Scientist: The target is the C-terminal specificity domain-containing protein of the bacterial Type ISP restriction-modification enzyme LlaBIII.

Target sequence: MLHSPSYREKYKEFLKIDFPRVPYPTIETFWQLVELGSQLRQIHLLESPVVTEYITSYPVDGDNIVDKPTYKGGKVYINKEQYFDNVPEVAWNFYIGSYQPAQKWLKDRKGRELGFEDILHYQKIIVALTETDRLMREIDKIEF

Starting minibinder: MKKKFNKKFKKVLKKLVKEYVGGGLFEGPDYDDETLEWMYKKNPYIRYLMLEEYIENPEKFKKQ

Backbone model:
């Protein structure tokens, strides 16, 4: 499949459809990039084992009610007293298009009490964003 | 973004992006053109899915 002449011709046809400006790798380099993209997908779905290797903590007991999420010196405060610690600034500020997942997730939950599973989920989001940044840097090295 | 997606291309891409991220990191907002462009440009797996869709259903990509 990957090396068939008919597949290579279809790949060339598909590249002519492209309206967004993207790199046009050789088909061989394309498949290398797809492997990295598959890892990226597993991270984005929160299915990779990597996202359970938490890099943050949640050290303060409290009511877990989200008020006004803020970021200060590696801490993401969900309210006046409680925070996630060791949050990389790159994860907090990471954009996917117009969308910042680390910020939006908390803003969408304003006024809500976070459960135990919510706290673990947010910790997975932070690993996922940190790993996304790393993998995208690897992809950039191959594409350029 | 200086170029707009082809309308047919964008429709296919939006569907695949929704299936790609369903419920994980992105909690399913409507994906505006900037987010769709980011996904296509930055994610080689999305480009692979678009290629596979073109191979299987090329008529979806043609003007009507």
């Amino acid at each position: 499949m990957l090396h068939s002449p008919s597949y290579r011709e279809k790949y060339k046809e598909f590249l002519k459809i492209d309206f967004p400006r993207v790199p046009y790798p050789t088909i061989e380099t394309f498949w290398q990039l797809v492997e990295l993209g598959s890892q990226l997908r597993q991270i984005h779905l929160l299915e990779s084992p990597v996202v359970t290797e938490y890099i943050t903590s949640y050290p303060v007991d409290g009511d877990n009610i989200v008020d006004k999420p803020t970021y200060k010196g590696g801490k993401v405060y969900i309210n006046k007293e409680q925070y996630f610690d060791n949050v990389p600034e790159v994860a907090w500020n990471f954009y996917i298009g117009s969308y910042q997942p680390a910020q939006k997730w908390l803003k969408d939950r304003k006024g809500r009490e976070l459960g135990f599973e919510d706290i673990l989920h947010y910790q997975k989001i932070i690993v996922a964003l940190t790993e996304t940044d790393r993998l995208m840097r690897e992809i950039d090295k191959i594409e350029f | 973004m200086k170029k707009k997606f082809n309308k047919k291309f964008k429709k296919v891409l939006k569907k695949l992006v929704k299936e790609y991220v369903g419920g994980g990191l992105f909690e399913g907002p409507d994906y505006d053109d900037e987010t769709l462009e980011w996904m296509y440009k930055k994610n080689p797996y999305i480009r692979y899915l678009m290629l596979e869709e073109y191979i299987e259903n090329p008529e979806k990509f043609k003007k009507q």

Colleague: All structures and binding effects here are predicted from modelled interfaces, not measured.

Scientist: The first round is F9N+Y54K. Binder Phe9 rests on target Phe14 and Ile17, while binder Tyr54 touches both and hydrogen-bonds to target Glu13. Does it gain or lose affinity against the starting design, our template?

Colleague: Neither, by prediction, so the template stays. Asn9 has no steady contact, but Lys54 keeps target Ile17 and forms a salt bridge with target Asp18, perhaps offsetting the lost aromatic packing.

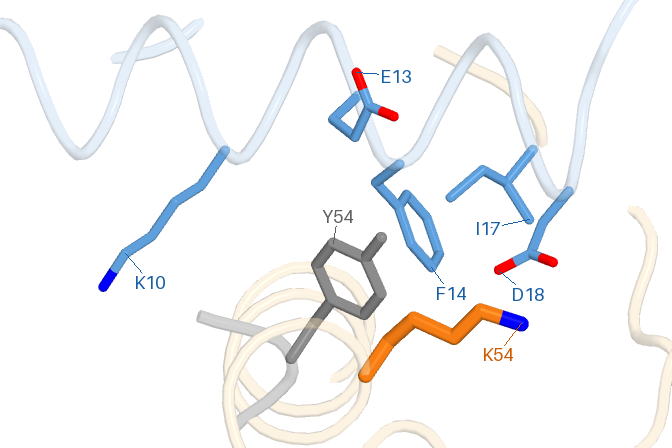
Y54K near target Glu13, Phe14, Ile17 and Asp18, with the old side chain gray, the new one orange and target residues blue. Each close-up shows one of several predicted models, with close polar atoms joined by dashes; the text goes by what most predictions agree on, which may be fewer bonds.

Scientist: In N43K+I55L, binder Asn43 grazes target Gly37, Leu40 and His44, and binder Ile55 lies against target Tyr7 and Lys10. How does the variant rank?

Colleague: Far below the template in predicted binding. It has no reliable pose, so contacts can't explain the drop or assign it to either swap.

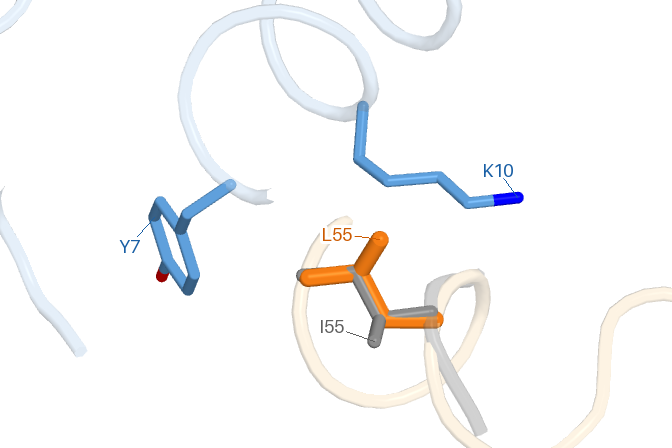
I55L beside target Tyr7 and Lys10, with the variant laid onto the earlier design's pose.

Scientist: G24F+Y40M+N43Y changes Asn43 again, along with binder Gly24, which skims target His44, Leu45, Leu46 and His121, and binder Tyr40, which covers target Pro20 and Val22. Is it a stronger binder?

Colleague: No, it's predicted to be weaker, and its placement is uncertain. The loop at Gly24 might need glycine's flexibility or small size, but that's a guess.

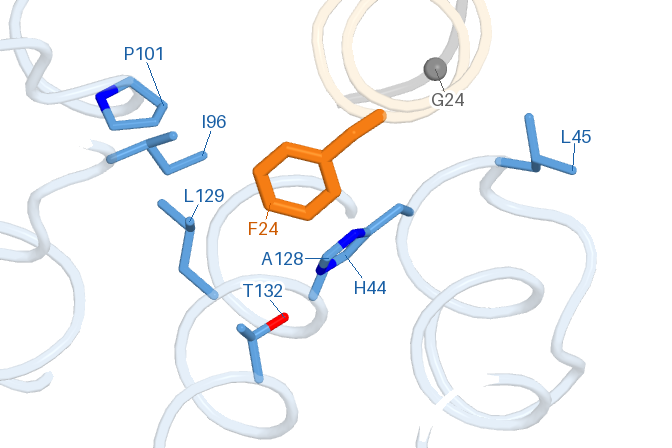
G24F among target His44, Leu45, Ile96, Ala128 and Leu129.

Scientist: G24L+Y40K+M50L revisits Gly24 and Tyr40 and replaces binder Met50, which touches target Phe14. What does that do to affinity?

Colleague: It lowers predicted affinity sharply, leaving no trustworthy pose. This variant and the previous one both lose the glycine and the tyrosine, so I can't separate those effects.

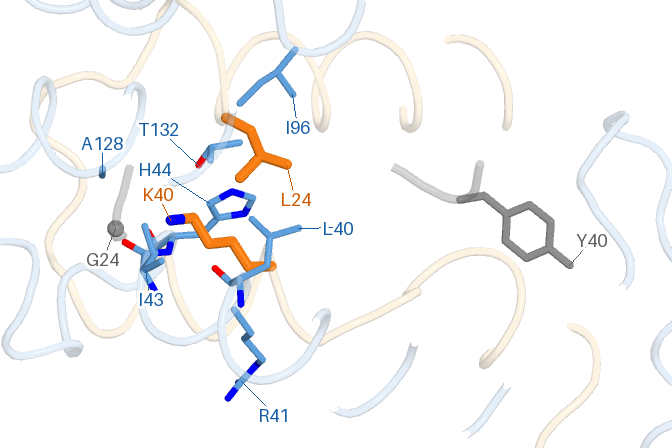
Y40K and G24L near target Leu40, Arg41, His44 and Ile96, with the variant laid onto the earlier design's pose.

Scientist: Binder Lys41 lies along target Pro20, Arg21 and Val22, and binder Pro44 sits against target Leu33, Gly37 and Ile139. What would you expect from K41W+P44V?

Colleague: Probably weaker binding, with no dependable pose to inspect. Proline often suits the start of a helix, so Pro44 may shape the binder's third helix, though tryptophan's bulk could equally be responsible.

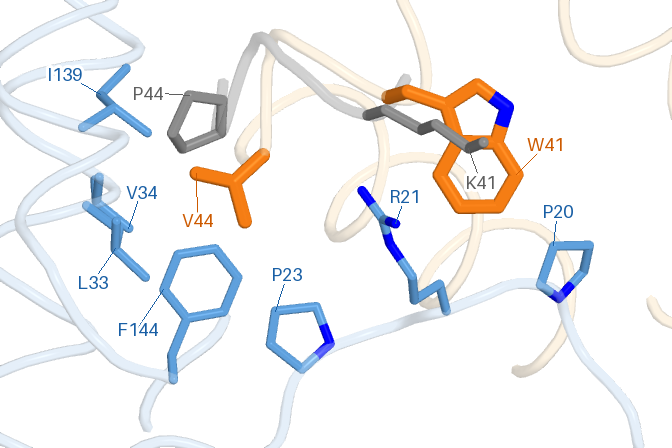
P44V and K41W with target Pro20, Arg21, Leu33, Val34 and Ile139.

Scientist: In F5I+E34D+F61W, binder Phe5 touches target Pro20, binder Glu34 touches target Gly97 and Ser98, and binder Phe61 touches target Ile17. Is binding lost?

Colleague: No, it's preserved in the prediction, and the template stands. Ile5 meets target Phe19 instead, while Asp34 and Trp61 keep the old partners. Each swap retains its chemical character, which may be enough.

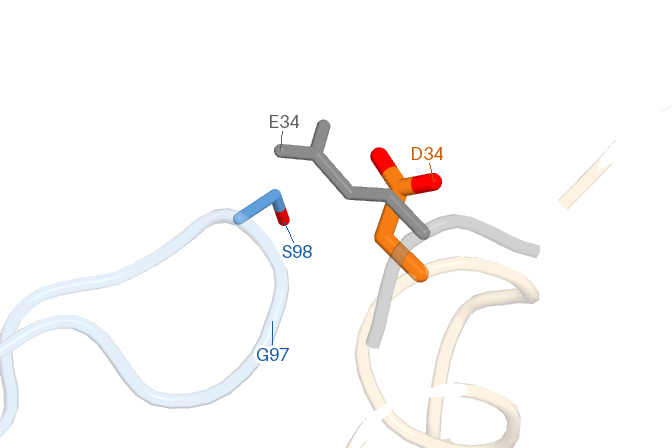
E34D beside target Gly97 and Ser98.

Scientist: K4R+Y54R replaces binder Lys4, which brushes target Phe19, and Tyr54, on target Glu13, Phe14 and Ile17. Gain or loss?

Colleague: Neither is predicted, so it isn't kept. Arg4 finds no stable partner, Arg54 only grazes target Ile17, and binder Phe9 loses its packing. That patch appears to tolerate looser coverage.

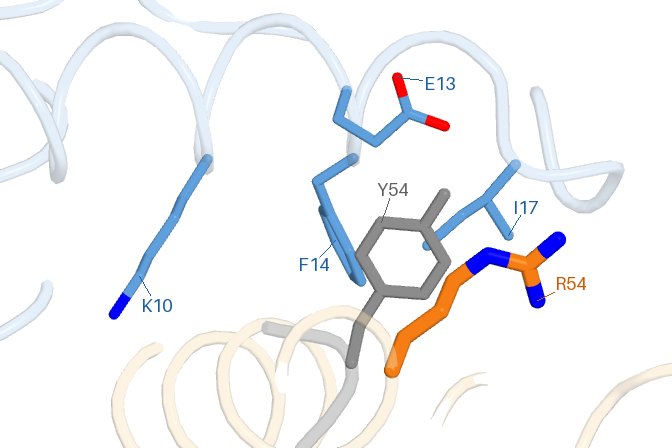
Y54R near target Lys10, Glu13, Phe14 and Ile17.

Scientist: G24L+F26E+R47Q alters Gly24, near target His44, plus binder Phe26, on target Ile96, and binder Arg47, salt-bridged to target Glu143. Where does it rank?

Colleague: Far below the template, as modelled, and without a convincing pose. Giving up a flexible residue, an aromatic contact and a charge pair could each contribute.

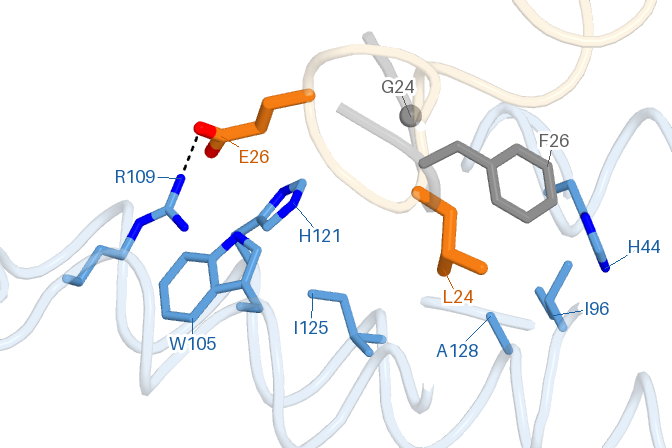
G24L and F26E near target His44, Ile96, Trp105 and Arg109.

Scientist: P29L changes a binder loop proline that has no steady contact with the target. Is this one stronger?

Colleague: Yes, it's predicted to be stronger, and it becomes the template. Leu29 packs against target Ile96, Tyr99 and Lys104, although binder Glu27 loses its hydrogen bond to target Trp105. This lone swap earns the credit, probably because leucine reaches nonpolar surface that proline left uncovered.

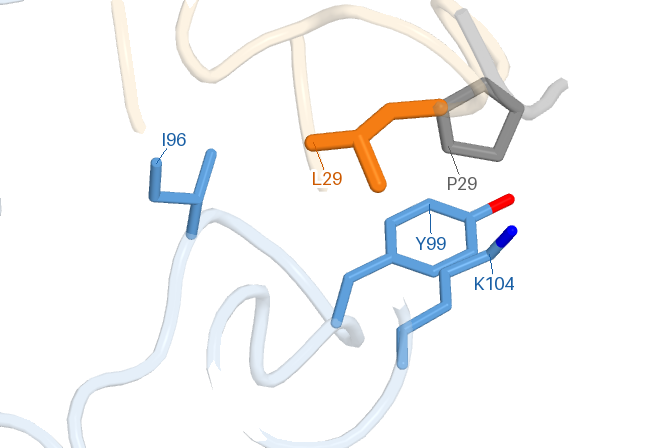
P29L with target Ile96, Tyr99 and Lys104.

Scientist: In this template, binder Tyr40 rests on target Phe19 and Val22. What does Y40P do to affinity?

Colleague: It lowers the predicted affinity. Pro40 keeps target Phe19 but loses Val22, and binder Leu29 slips off target Ile96. Proline covers less surface and lacks a backbone amide hydrogen, so it may also distort the binder's second helix.

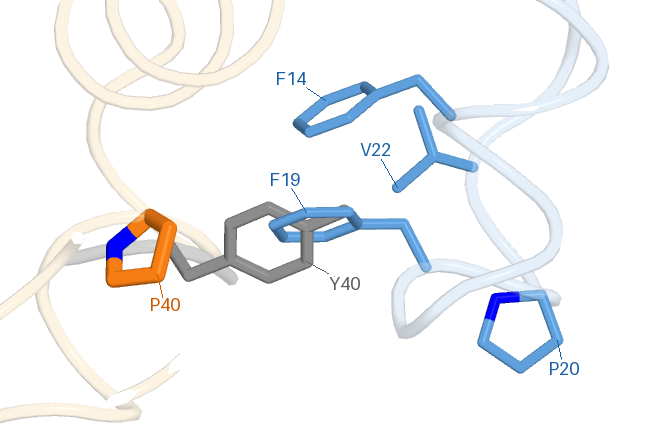
Y40P near target Phe14, Phe19, Pro20 and Val22.

Scientist: G24L+F26E+R47Q returns, now alongside Leu29. Gly24 still skims target His44, Phe26 covers target His44 and Ile96, and Arg47 meets target Val22 and Glu143. What do you expect?

Colleague: Probably weaker binding. Leu24 packs on target His44, Ile96 and Ile125, and Glu26 hydrogen-bonds to target Trp105 and pairs with Arg109. But binder Leu25 loses target Ile125, Ala128 and Leu129, and Gln47 has no salt bridge. I infer that the new contacts don't repay those they displace.

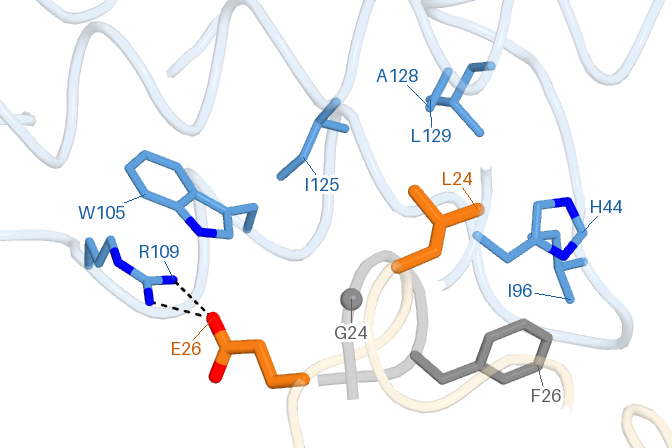
G24L and F26E among target His44, Ile96, Trp105, Arg109 and Ile125.

Scientist: With K42E+M50F, binder Lys42 starts out against target Met136, and binder Met50 against target Phe14. Does binding decline?

Colleague: No, it's computed to hold level, and the template is unchanged. Glu42 still touches target Met136 but sits near the like-charged Asp140. Phe50 spans target Phe14 and Phe19, so extra packing may balance some repulsion.

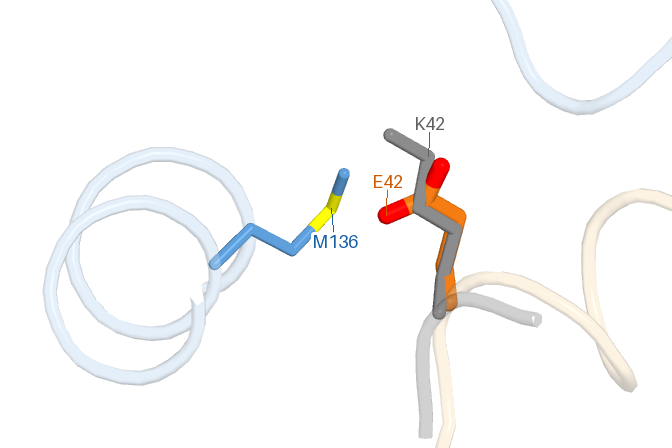
K42E beside target Met136.

Scientist: Y54F removes the hydroxyl from binder Tyr54, which hydrogen-bonds to target Glu13 and packs on Glu13, Phe14 and Ile17. Does affinity rise or fall?

Colleague: Neither, in the model, so tyrosine stays. Phe54 keeps the packing without the hydrogen bond. That bond seems dispensable, perhaps because water serves the glutamate equally well.

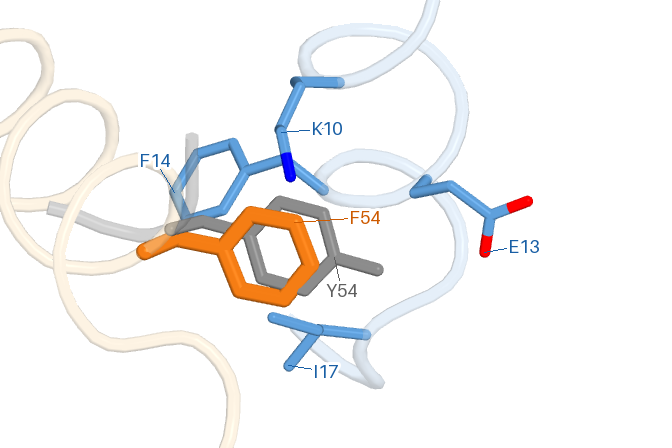
Y54F with target Lys10, Glu13, Phe14 and Ile17.

Scientist: In Y20N+K42R, binder Tyr20 packs on target Arg41 and hydrogen-bonds to it through the backbone, while binder Lys42 touches target Met136. How does it rank?

Colleague: Far above the template in predicted binding, so both swaps carry forward. Arg42 keeps target Met136 and adds a salt bridge to Asp140. Asn20 retains the backbone bond, while binder Val21 now packs on target Arg41, and binder Asn43 on target Gly37 and Leu40. Losing the ring may allow closer seating. Charge alone is a doubtful explanation, since Glu42 was tolerated.

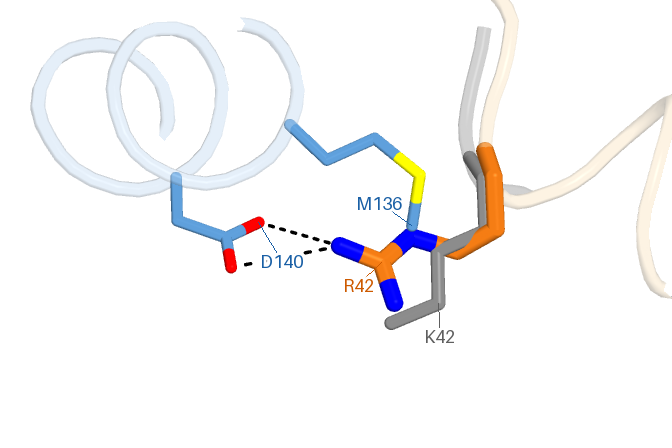
K42R with target Met136 and Asp140.

Scientist: N20Y+E34D restores tyrosine where binder Asn20 bonds to target Arg41, and shortens binder Glu34, on target Gly97 and Ser98. Is it stronger?

Colleague: No, weaker by prediction. Tyr20 packs on target Arg41 without the hydrogen bond, Asp34 loses target Ser98, and binder Asn43 leaves target Gly37. E34D was tolerated earlier among other swaps, so I suspect position 20, though it isn't isolated.

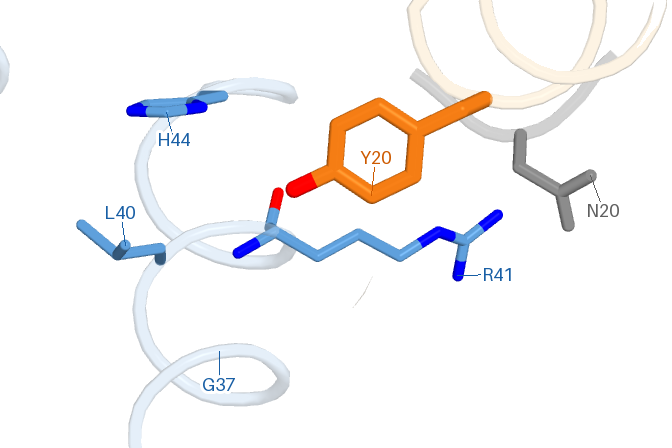
N20Y near target Gly37, Leu40, Arg41 and His44.

Scientist: Next is E37K+Y45R+R47Q. Binder Glu37 touches target Pro20, and binder Tyr45 lies over target Gly37, Ser38 and Arg41. Binder Arg47 meets target Val22 and Tyr24 and pairs with Glu143. What happens to affinity?

Colleague: Predicted affinity falls steeply. Lys37 shifts to target Phe19, Arg45 puts positive charge beside target Arg41, and Gln47 keeps only target Val22. Repulsion and the missing salt bridge plausibly add up.

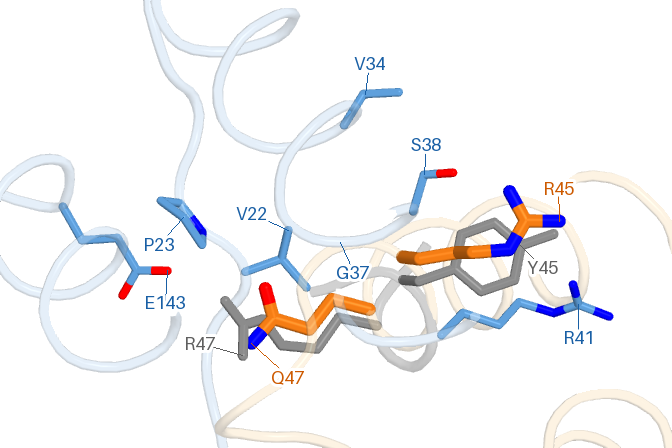
Y45R and R47Q near target Val22, Gly37, Ser38, Arg41 and Glu143.

Scientist: G28D+Y45Q changes Tyr45 again, plus binder Gly28, which barely reaches target Lys104. What's your expectation?

Colleague: It probably weakens binding. Asp28 gains a backbone hydrogen bond with target Lys104 and a salt bridge to Arg109, but approaches the like-charged Asp108. Gln45 loses target Ser38, as Arg45 did. Both results would fit a preference for a flat ring over target Gly37, though neither isolates it.

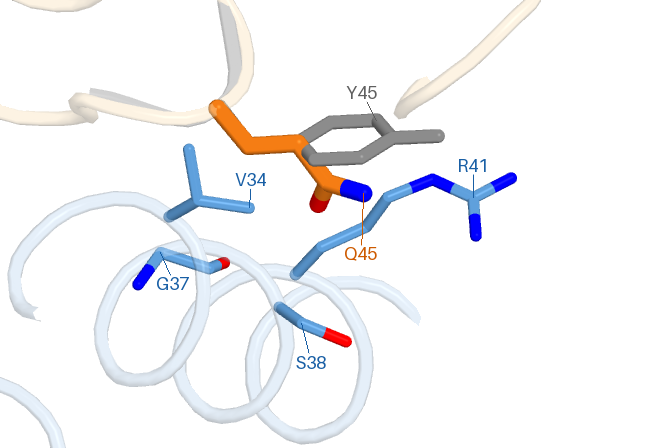
Y45Q with target Val34, Gly37, Ser38 and Arg41.

Scientist: In G23K+N43L+Y48D, binder Gly23 grazes target His44, binder Asn43 packs on target Gly37 and Leu40, and binder Tyr48 covers target Phe30, Trp31 and Val34. Is binding lost?

Colleague: No, the prediction is a gain, and this becomes the template. Leu43 packs on target His44, while Lys23 and Asp48 make only glancing contact. Binder Val21 moves onto target Leu45, and binder Thr35 gains hydrogen bonds to target Ser98. Leucine may fit where lysine and tyrosine didn't, but all came with other swaps. The contacts don't explain why losing Tyr48 is affordable.

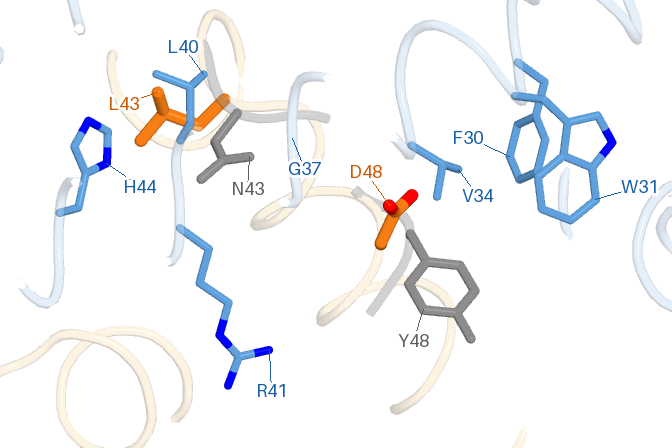
N43L and Y48D near target Phe30, Trp31, Val34, Leu40 and His44.

Scientist: E56K reverses the charge of binder Glu56, which has no lasting target contact. Does it gain or lose?

Colleague: Neither is predicted, and it isn't adopted. Lys56 also stays clear of the target, which probably explains the indifference.

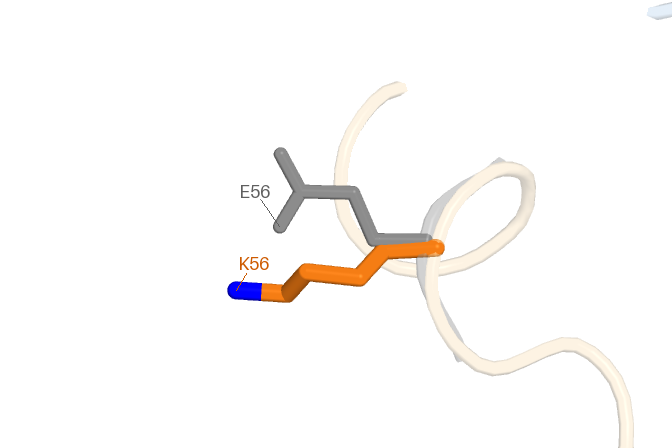
E56K, with no target residue close enough to be drawn.

Scientist: Which design is best overall?

Colleague: The one carrying Y20N+G23K+P29L+K42R+N43L+Y48D. It has a confidently modelled interface and is predicted to bind far better than the start.

Final sequence: MKKKFNKKFKKVLKKLVKENVGKGLFEGLDYDDETLEWMYKRLPYIRDLMLEEYIENPEKFKKQ

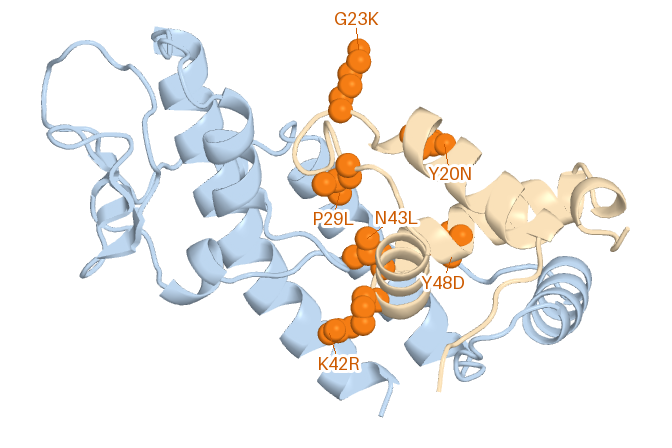
The final complex, with the target pale blue, the binder pale orange and side chains that differ from the start as orange spheres.

Scientist: What does this target want from a binder?

Colleague: The predictions favor broad nonpolar packing. Binder Leu25 and Phe26 cover target His44 and Ile96, Trp38 covers target Phe94, Ile96 and Met136, and Pro44 and Leu51 extend the contact, though none was tested alone. The clearest single-swap evidence supports leucine at binder position 29, by target Tyr99 and Lys104, and tyrosine over proline at 40.

With less certainty, they favor binder Arg42 and Arg47 facing target Asp140 and Glu143, a small polar Asn20 by target Arg41, Leu43 against target His44, and an aromatic ring at binder position 45. Binder positions 54 and 56 look forgiving.

They argue against bulk at binder position 24, proline within the second helix, positive charge at binder position 45 and giving up the Arg47 salt bridge. New polar contacts are no sure gain when they cost existing packing.